# Nanobody variants against a secretion activating protein

The target is the secretion activating protein from Oscillatoriales: MTQSDENFQIALKFTLKWEGGVGHPEDLGGVVNYGITQATYDTYLKNKGQGSKSVRQITQPEVEEVYYTMYWLPSKADLMVLPLAVVQFDTAVNFSVPGSIEFLQETLGGLTVDGRFGPKSQGVLEQNNNLETAQRYCQGRIDYRYQRVKTNPSQQIFLEGWLRRDRDLLGYVTQLGGGQAPVIDPPKPPNTPKPPNTETPKDSEIMDKLQQAIALLQEVAQSLKQKD

The starting nanobody, numbered sequentially along its chain: EVQLVESGGGLVQPGGSLTLSCAASGFTFSKYIVAWYRQAPGKKRELVAGISDDGVKVYMDSVKGRFTISRDNAKNSVYLQMNSLRAEDTAVYYCATADYNGPGDPDDPRYALWGQGTLVTVSS

Predicted starting complex, target first:
């Protein structure tokens, strides 16, 4: 892991605050340490030509290198100003690298939302690499959390934790950019349906329906493009 | 050793009541989302009730008004009070927990620690 990327260290400190550390319970069938699964650590070790080790034995330099090589660089956070880089990196860890690129493409606008960062995405990023984009991106994460609960009410129990992280991120990157911008969160859904099932989205507003339709069209478009 | 232990299952008549308990060992429940799931024979596991670290509660529609989830952080435990039980409530009940700041994908195994289950049978 290099020591030359101060932006990465700032972003990692924020994300590790939320991913937890040593002392989290083992998951069903897996081991996790510093937010790193055994499967992820196995991949890292294989890429370095090393033998298997338990993720319980992961060292701090290895934690940094895993996050740098498997999230920071692939998410293109290294191309971004500090506020946007922090958002992109945290999103890559929380949602996946392809997921973070989809959020970025959605936020930037005028792009195919396919999770693949190409020359078009780079060009639009270069024109919008700023604090306002970082703030808009954070609002996009907040909106997405509400849509997940609307589509699958059983996920209501995660909503407060998700919003806590997303709002902390928005506040943090706003301070990093030296600005104060009003944050307009969607109203907390006081009557969000209890979690009955995941198969039938319910709409109460035309705007919510439109958002769901956009997400579905993006999924279909990705399937039809077959760009991998 | 990190584990969840469910207790309180058993045989009960329709209209009866049971209290299920879920105790954590090797970690402290207070920072965790805790949920009860159930699985009837031949069916998929389904969420029954959940409680967040800050006390937000969710219930499936068919149990609203009959079941109450609660937590006692001093006893490192979560409870499911089940009243007005029906035959359709017959299932193995599982306690599960996840970190309060959860993943972007709730199906990520990093966020679910499960107990072994306790059987509830509602029969005449």
């Amino acid at each position: 892991m290099t020591q030359s990327d101060e932006n990465f260290q700032i972003a990692l400190k924020f994300t590790l605050k939320w991913e937890g550390g040593v002392g989290h319970p083992e998951d069903l069938g897996g081991v996790v340490n510093y937010g790193i699964t055994q499967a992820t650590y196995d991949t890292y070790l294989k890429n370095k030509g090393q033998g298997s080790k338990s993720v319980r034995q992961i060292t701090q330099p290895e934690v940094e290198e895993v996050y740098y090589t498997m999230y920071w660089l692939p998410s293109k956070a290294d191309l971004m100003v500090l506020p946007l880089a922090v958002v992109q990196f945290d999103t890559a860890v929380n949602f996946s690298v392809p997921g973070s690129i989809e959020f970025l493409q959605e936020t930037l606008g005028g792009l195919t939302v396919d999770g693949r960062f190409g020359p078009k995405s780079q060009g639009v990023l270069e024109q919008n690499n700023n604090l306002e984009t970082a703030q808009r991106y954070c609002q996009g994460r907040i909106d997405y959390r509400y849509q997940r609960v609307k589509t699958n009410p059983s996920q209501q129990i995660f909503l407060e934790g998700w919003l806590r992280r997303d709002r902390d991120l928005l506040g943090y990157v706003t301070q990093l950019g030296g600005g104060q911008a009003p944050v307009i969160d969607p109203p907390k859904p006081p009557n969000t349906p209890k979690p009955p099932n995941t198969e039938t989205p319910k709409d109460s507003e035309i705007m919510d329906k439109l958002q769901q339709a956009i997400a579905l069209l993006q999924e279909v478009a990705q399937s039809l493009k077959q760009k991998d | 050793e990190v584990q969840l232990v469910e207790s309180g299952g058993g045989l009960v008549q329709p209209g009866g009541s049971l209290t299920l308990s879920c105790a954590a060992s090797g970690f402290t429940f207070s920072k965790y989302i805790v949920a009860w799931y159930r699985q009837a024979p031949g069916k998929k596991r389904e969420l029954v009730a959940g409680i967040s670290d800050d006390g937000v509660k969710v219930y499936m529609d068919s149990v609203k008004g009959r079941f109450t989830i609660s937590r006692d952080n001093a006893k490192n435990s979560v409870y499911l009070q089940m009243n007005s039980l029906r035959a359709e409530d017959t299932a193995v009940y599982y306690c599960a927990t996840a970190d309060y700041n959860g993943p972007g994908d709730p199906d990520d195994p990093r966020y679910a620690l499960w107990g072994q289950g306790t059987l509830v049978t509602v029969s005449s």

Every structure and outcome here is a computed prediction, and none rests on a binding measurement.

## Glycine in place of Val58

The first mutant removes the side chain of binder Val58, a CDR2 residue resting against target Gln156 and Ile157. The edit is expected to help, and this mutant becomes the template, the design on which further edits are made.

Gly58 only grazes target Pro153, Ser154 and Ile157, but the binder resettles. Its Tyr59 gains a backbone-to-backbone hydrogen bond with target Ser154, and its Asp107 a salt bridge with target Arg148, although its Gly104 loses a hydrogen bond to that arginine. The branched valine probably obstructs a closer approach of the two backbones.

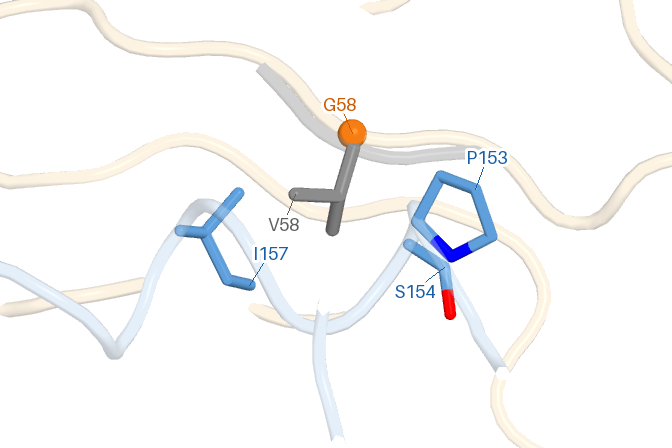
Glycine (orange) in place of Val58 (gray), with target Pro153, Ser154 and Ile157 in blue. Dashes in these pictures mark polar contacts in a single prediction; the text goes by what most predictions agree on, which may be fewer bonds.

## Proline in place of Tyr100

Binder Tyr100, in CDR3, brushes target Gly20 and Arg164. Proline here is computed to be favorable and is carried forward.

In the shifted pose, target Arg164 hydrogen-bonds to both the Pro100 backbone and binder Asn101, while binder Leu47 reaches target Phe158. Proline restricts backbone rotation, so it may hold the loop in a shape that presents its carbonyl to the arginine.

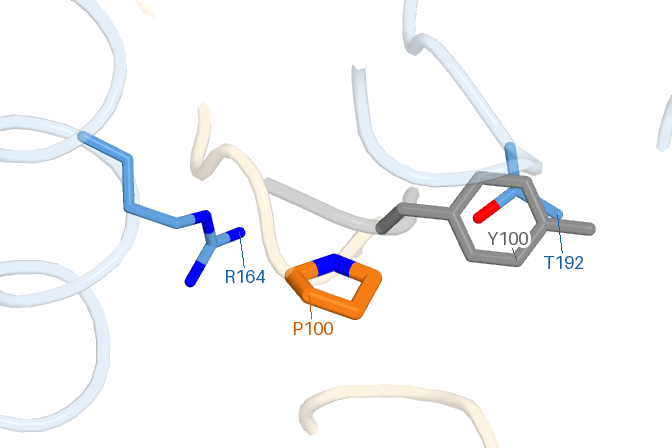
Proline in place of Tyr100, with target Arg164 and Thr192.

## Glutamate in place of Asp108

This edit lengthens binder Asp108, a CDR3 residue with no lasting target contact. The computed effect is neutral, so the template stands.

Glutamate finds no steady partner either, which probably explains the indifference. Contacts gained as the binder moves, including a salt bridge from its Arg110 to target Glu19, bring no net advantage.

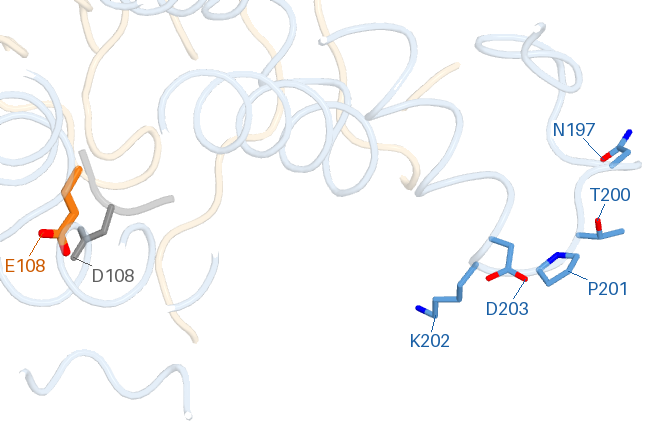
Glutamate in place of Asp108, with target Asn197, Thr200, Pro201, Lys202 and Asp203.

## Tryptophan in place of Tyr59

Binder Tyr59 pairs its backbone with that of target Ser154. A larger aromatic ring is expected neither to help nor to hurt, and tyrosine stays.

Trp59 keeps the same hydrogen bond despite a change in pose. Since only main-chain atoms take part, the extra ring surface apparently has little to add.

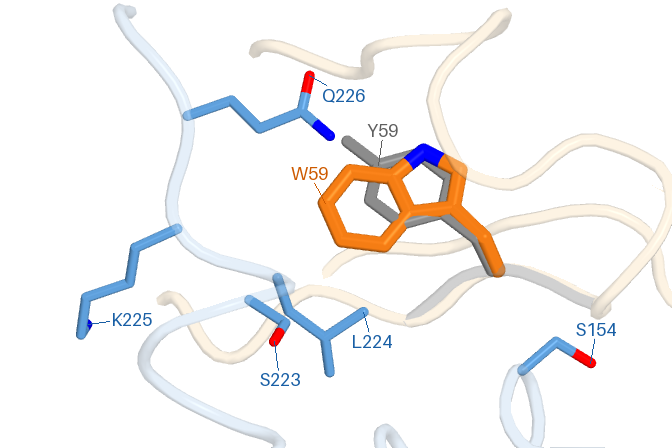
Tryptophan in place of Tyr59, with target Ser154 and Ser223 through Gln226.

## Tyrosine in place of Asp99

In CDR3, binder Asp99 has no consistent partner on the target. The tyrosine mutant is computed to be about level with the template and is set aside.

The ring lies against target Leu28, and binder Asn101 gains a hydrogen bond to the backbone of target Trp18. However, binder Pro100 and Asn101 both lose their bonds to target Arg164, so gains and losses may cancel.

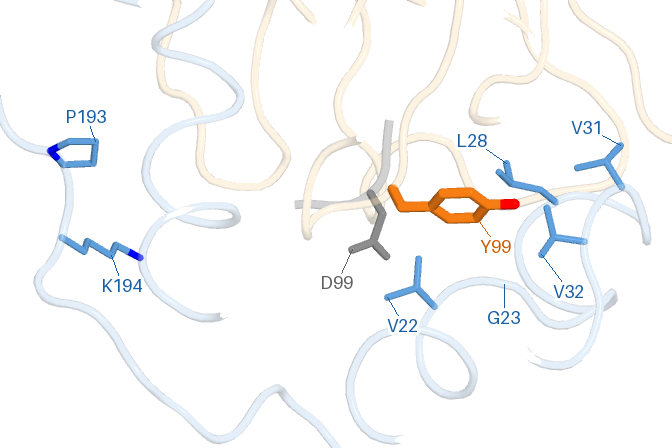
Tyrosine in place of Asp99, with target residues including Leu28, Val31 and Val32.

## Leucine in place of Ala98

The methyl group of binder Ala98, in CDR3, only just reaches target Phe158. Extending it to leucine is expected to help, and the edit joins the template.

Leu98 sits against the phenylalanine ring, plausibly filling a hydrophobic gap. The pose also adjusts: binder Tyr111 hydrogen-bonds to target Glu19 and touches target Val32, while binder Leu113 meets target Leu28. Those side contacts also appear in neutral mutants, which points to the Phe158 packing as the likelier cause.

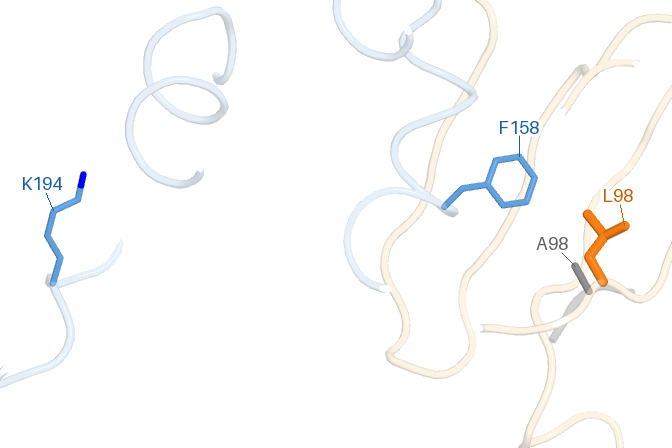
Leucine in place of Ala98, with target Phe158 and Lys194.

## Histidine in place of Gly58

Binder Gly58 skims target Pro153, Ser154, Gln156 and Ile157. Histidine at this position is computed to be strongly unfavorable, and the template keeps glycine.

The ring presses on target Pro153, Ser154 and Ile157, and the binder shifts. Its Asp53 gains a salt bridge with target Arg164, but its Leu47 leaves target Gln155 and Phe158. With both valine and histidine behind glycine, this spot seems too tight for a bulky side chain.

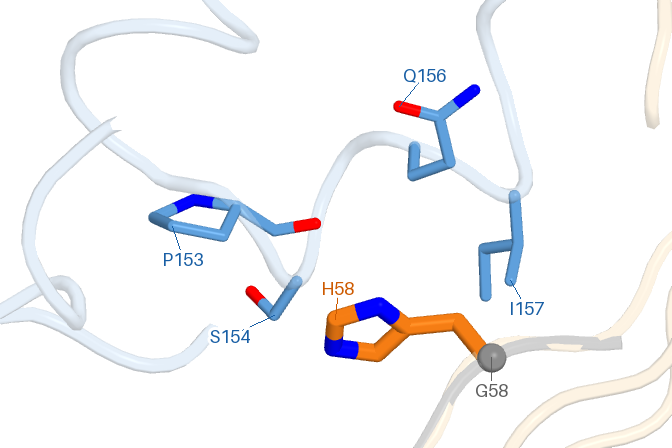
Histidine in place of Gly58, with target Pro153, Ser154, Gln156 and Ile157.

## Phenylalanine in place of Asp54

Binder Asp54, in CDR2, lies near another negative charge, target Glu160. Exchanging it for phenylalanine is expected to make little difference, and the edit is not kept.

Phe54 rests against that glutamate. The like-charge pairing is gone, but it may cost little to begin with, and a nonpolar ring is a poor complement to a carboxylate.

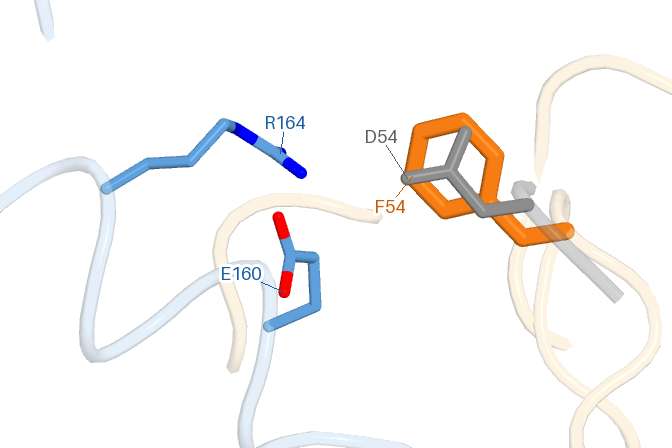
Phenylalanine in place of Asp54, with target Glu160 and Arg164.

## Valine in place of Tyr59

This mutant puts a small, branched side chain on binder position 59, where tyrosine bonds through its backbone to target Ser154. The edit is computed to be neutral, leaving the template unchanged.

The bond survives, though binder Tyr32 slips off target His24. Tyrosine, tryptophan and valine all fare alike, suggesting that the backbone does the work here.

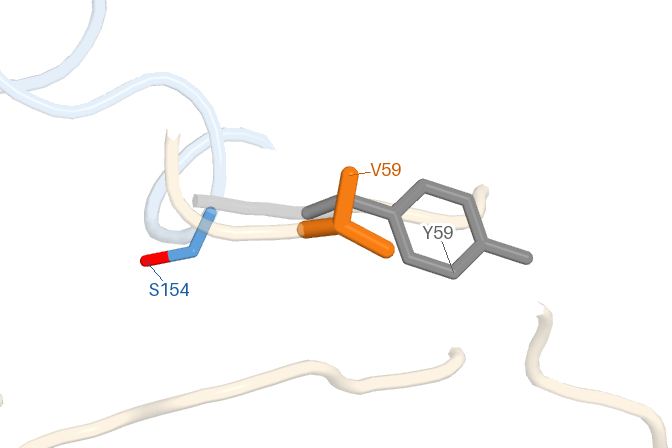
Valine in place of Tyr59, with target Ser154.

## Glycine in place of Pro106

Binder Pro106, in CDR3, nestles among target Arg148, Gln155, Phe158 and Trp162. Removing its ring is expected to hurt, so proline remains.

Gly106 offers only a backbone hydrogen bond to target Gln155, and binder Leu47 loses contact with target Gln155 and Phe158. New polar contacts from binder Asp105 and Asp107 apparently cannot replace the lost packing, and glycine may also loosen the loop.

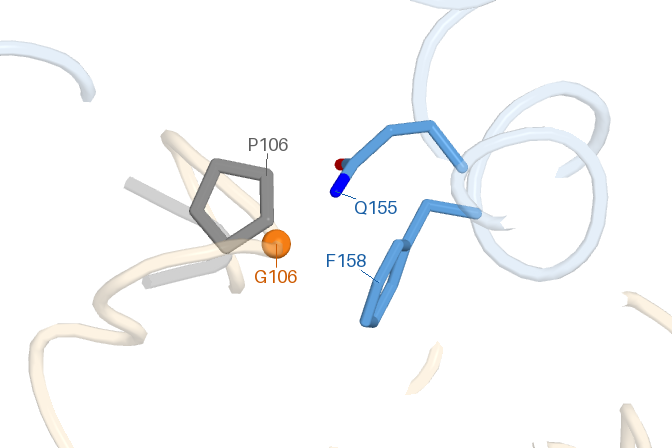
Glycine in place of Pro106, with target Gln155 and Phe158.

## Tyrosine in place of Gly104

In the same loop, binder Gly104 makes glancing contact with target Asn94 and Phe95. Tyrosine is computed to be unfavorable and is not adopted.

Tyr104 lies against both residues and adds a backbone hydrogen bond to target Arg148, so the contacts do not explain the result. The loop may need a backbone conformation that glycine adopts more easily.

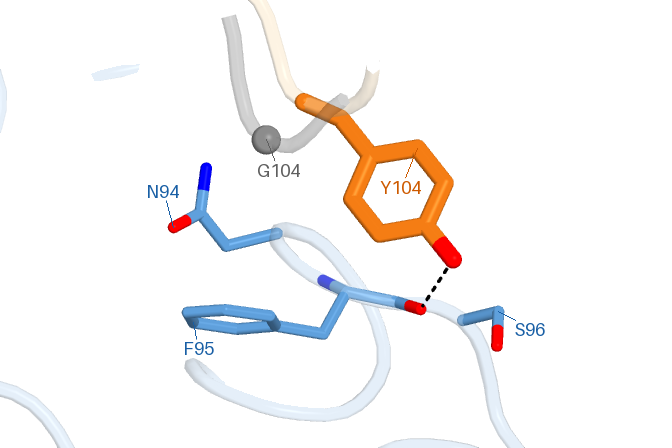
Tyrosine in place of Gly104, with target Asn94, Phe95 and Ser96.

## Leucine in place of Gly50

Binder Gly50, in CDR2, lightly contacts target Ile157. Leucine here is expected to hurt greatly, and the template is retained.

The new side chain meets target Ile157 and Phe158 but the binder is displaced. Despite gains elsewhere, its Ile33 parts from target Ile157, its Leu47 from target Ser154 and its Tyr32 from target His24. Leucine probably wedges into space that the target otherwise occupies.

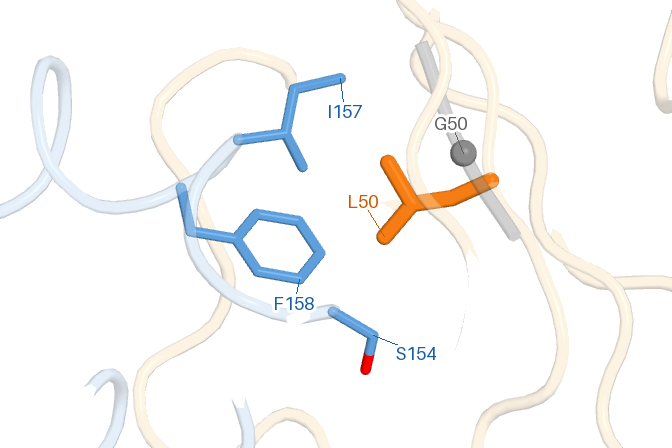
Leucine in place of Gly50, with target Ser154, Ile157 and Phe158.

## Valine in place of Ile51

This edit trims one carbon from binder Ile51, a CDR2 residue at the fringe of target Ile157. No appreciable change is expected, and isoleucine stays.

Valine makes the same marginal contact, so the extra carbon seems unimportant. The pose shifts, and binder Tyr32 and Asp61 leave target His24 and Pro153, respectively, at no evident cost.

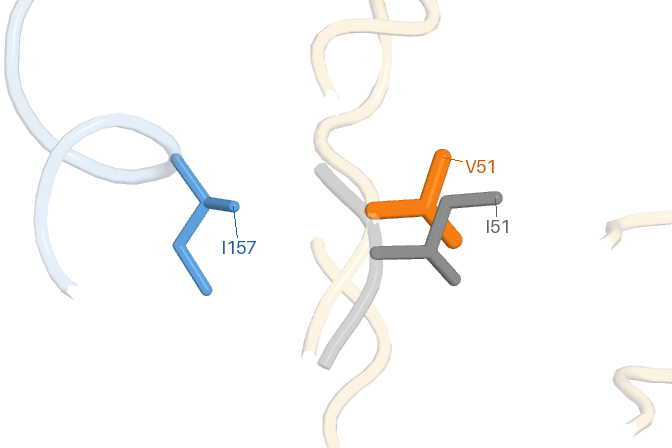
Valine in place of Ile51, with target Ile157.

## Glutamine in place of Leu98

Binder Leu98 leans on target Phe158. Glutamine, similar in size but polar, is computed to be unfavorable, so leucine is kept.

The binder moves, and Gln98 holds no steady target contact. Alanine is presumably too short and glutamine too polar to cover the aromatic ring as leucine does.

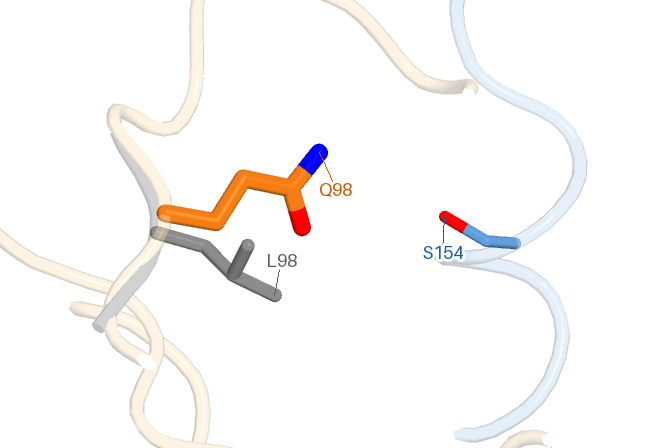
Glutamine in place of Leu98, with target Ser154.

## Methionine in place of Gly50

Here a flexible, unbranched side chain replaces binder Gly50, which just reaches target Ile157. The mutant is computed to be highly unfavorable, and glycine remains.

Met50 contacts target Ile157 and Phe158, while the pose changes and binder Leu47 loses target Ser154 and Gln155. Since methionine and leucine both fare badly, the likely problem is volume rather than branching.

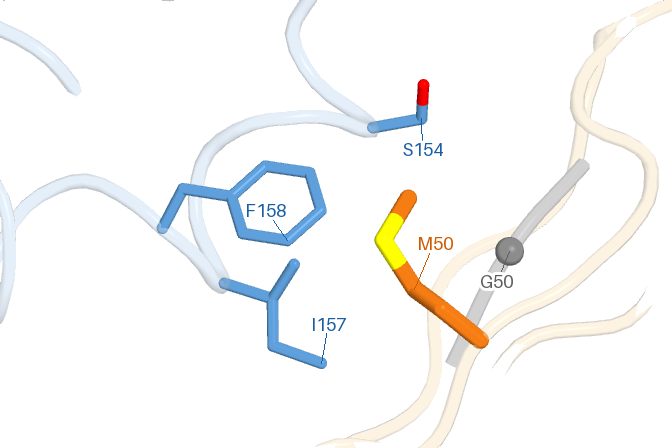
Methionine in place of Gly50, with target Ser154, Ile157 and Phe158.

## The resulting design and the target's preferences

The best design has glycine in place of Val58, leucine in place of Ala98 and proline in place of Tyr100. Together, these edits are computed to be strongly favorable relative to the start.

Its sequence: EVQLVESGGGLVQPGGSLTLSCAASGFTFSKYIVAWYRQAPGKKRELVAGISDDGVKGYMDSVKGRFTISRDNAKNSVYLQMNSLRAEDTAVYYCATLDPNGPGDPDDPRYALWGQGTLVTVSS

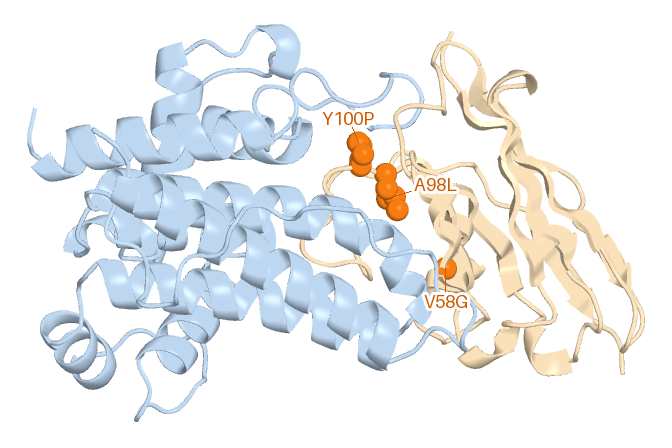
The whole complex, with the target pale blue, the binder pale orange and the side chains that differ from the start as orange spheres.

The predictions favor a binder that fits closely around target Ser154 through Phe158, with nonpolar side chains gathered on the phenylalanine. Binder Leu98 and Pro106 are the best-supported parts of this cluster. Binder Ile33, Leu47 and Pro103 also belong to it in the model, though no mutant tests them.

Polar contacts surround this core. Proline is favored over tyrosine at binder position 100, where its backbone joins binder Asn101 in engaging target Arg164, and binder Asp107 pairs with target Arg148. Binder position 59 bonds to target Ser154 through its backbone and tolerates varied side chains.

The predictions also favor keeping glycine at binder positions 50, 58 and 104. They argue against bulk there, especially at 50 and 58, against a polar side chain at 98, and against removing the ring at 106. On this surface, a larger side chain is expected to help only where there is room for it and a matching partner.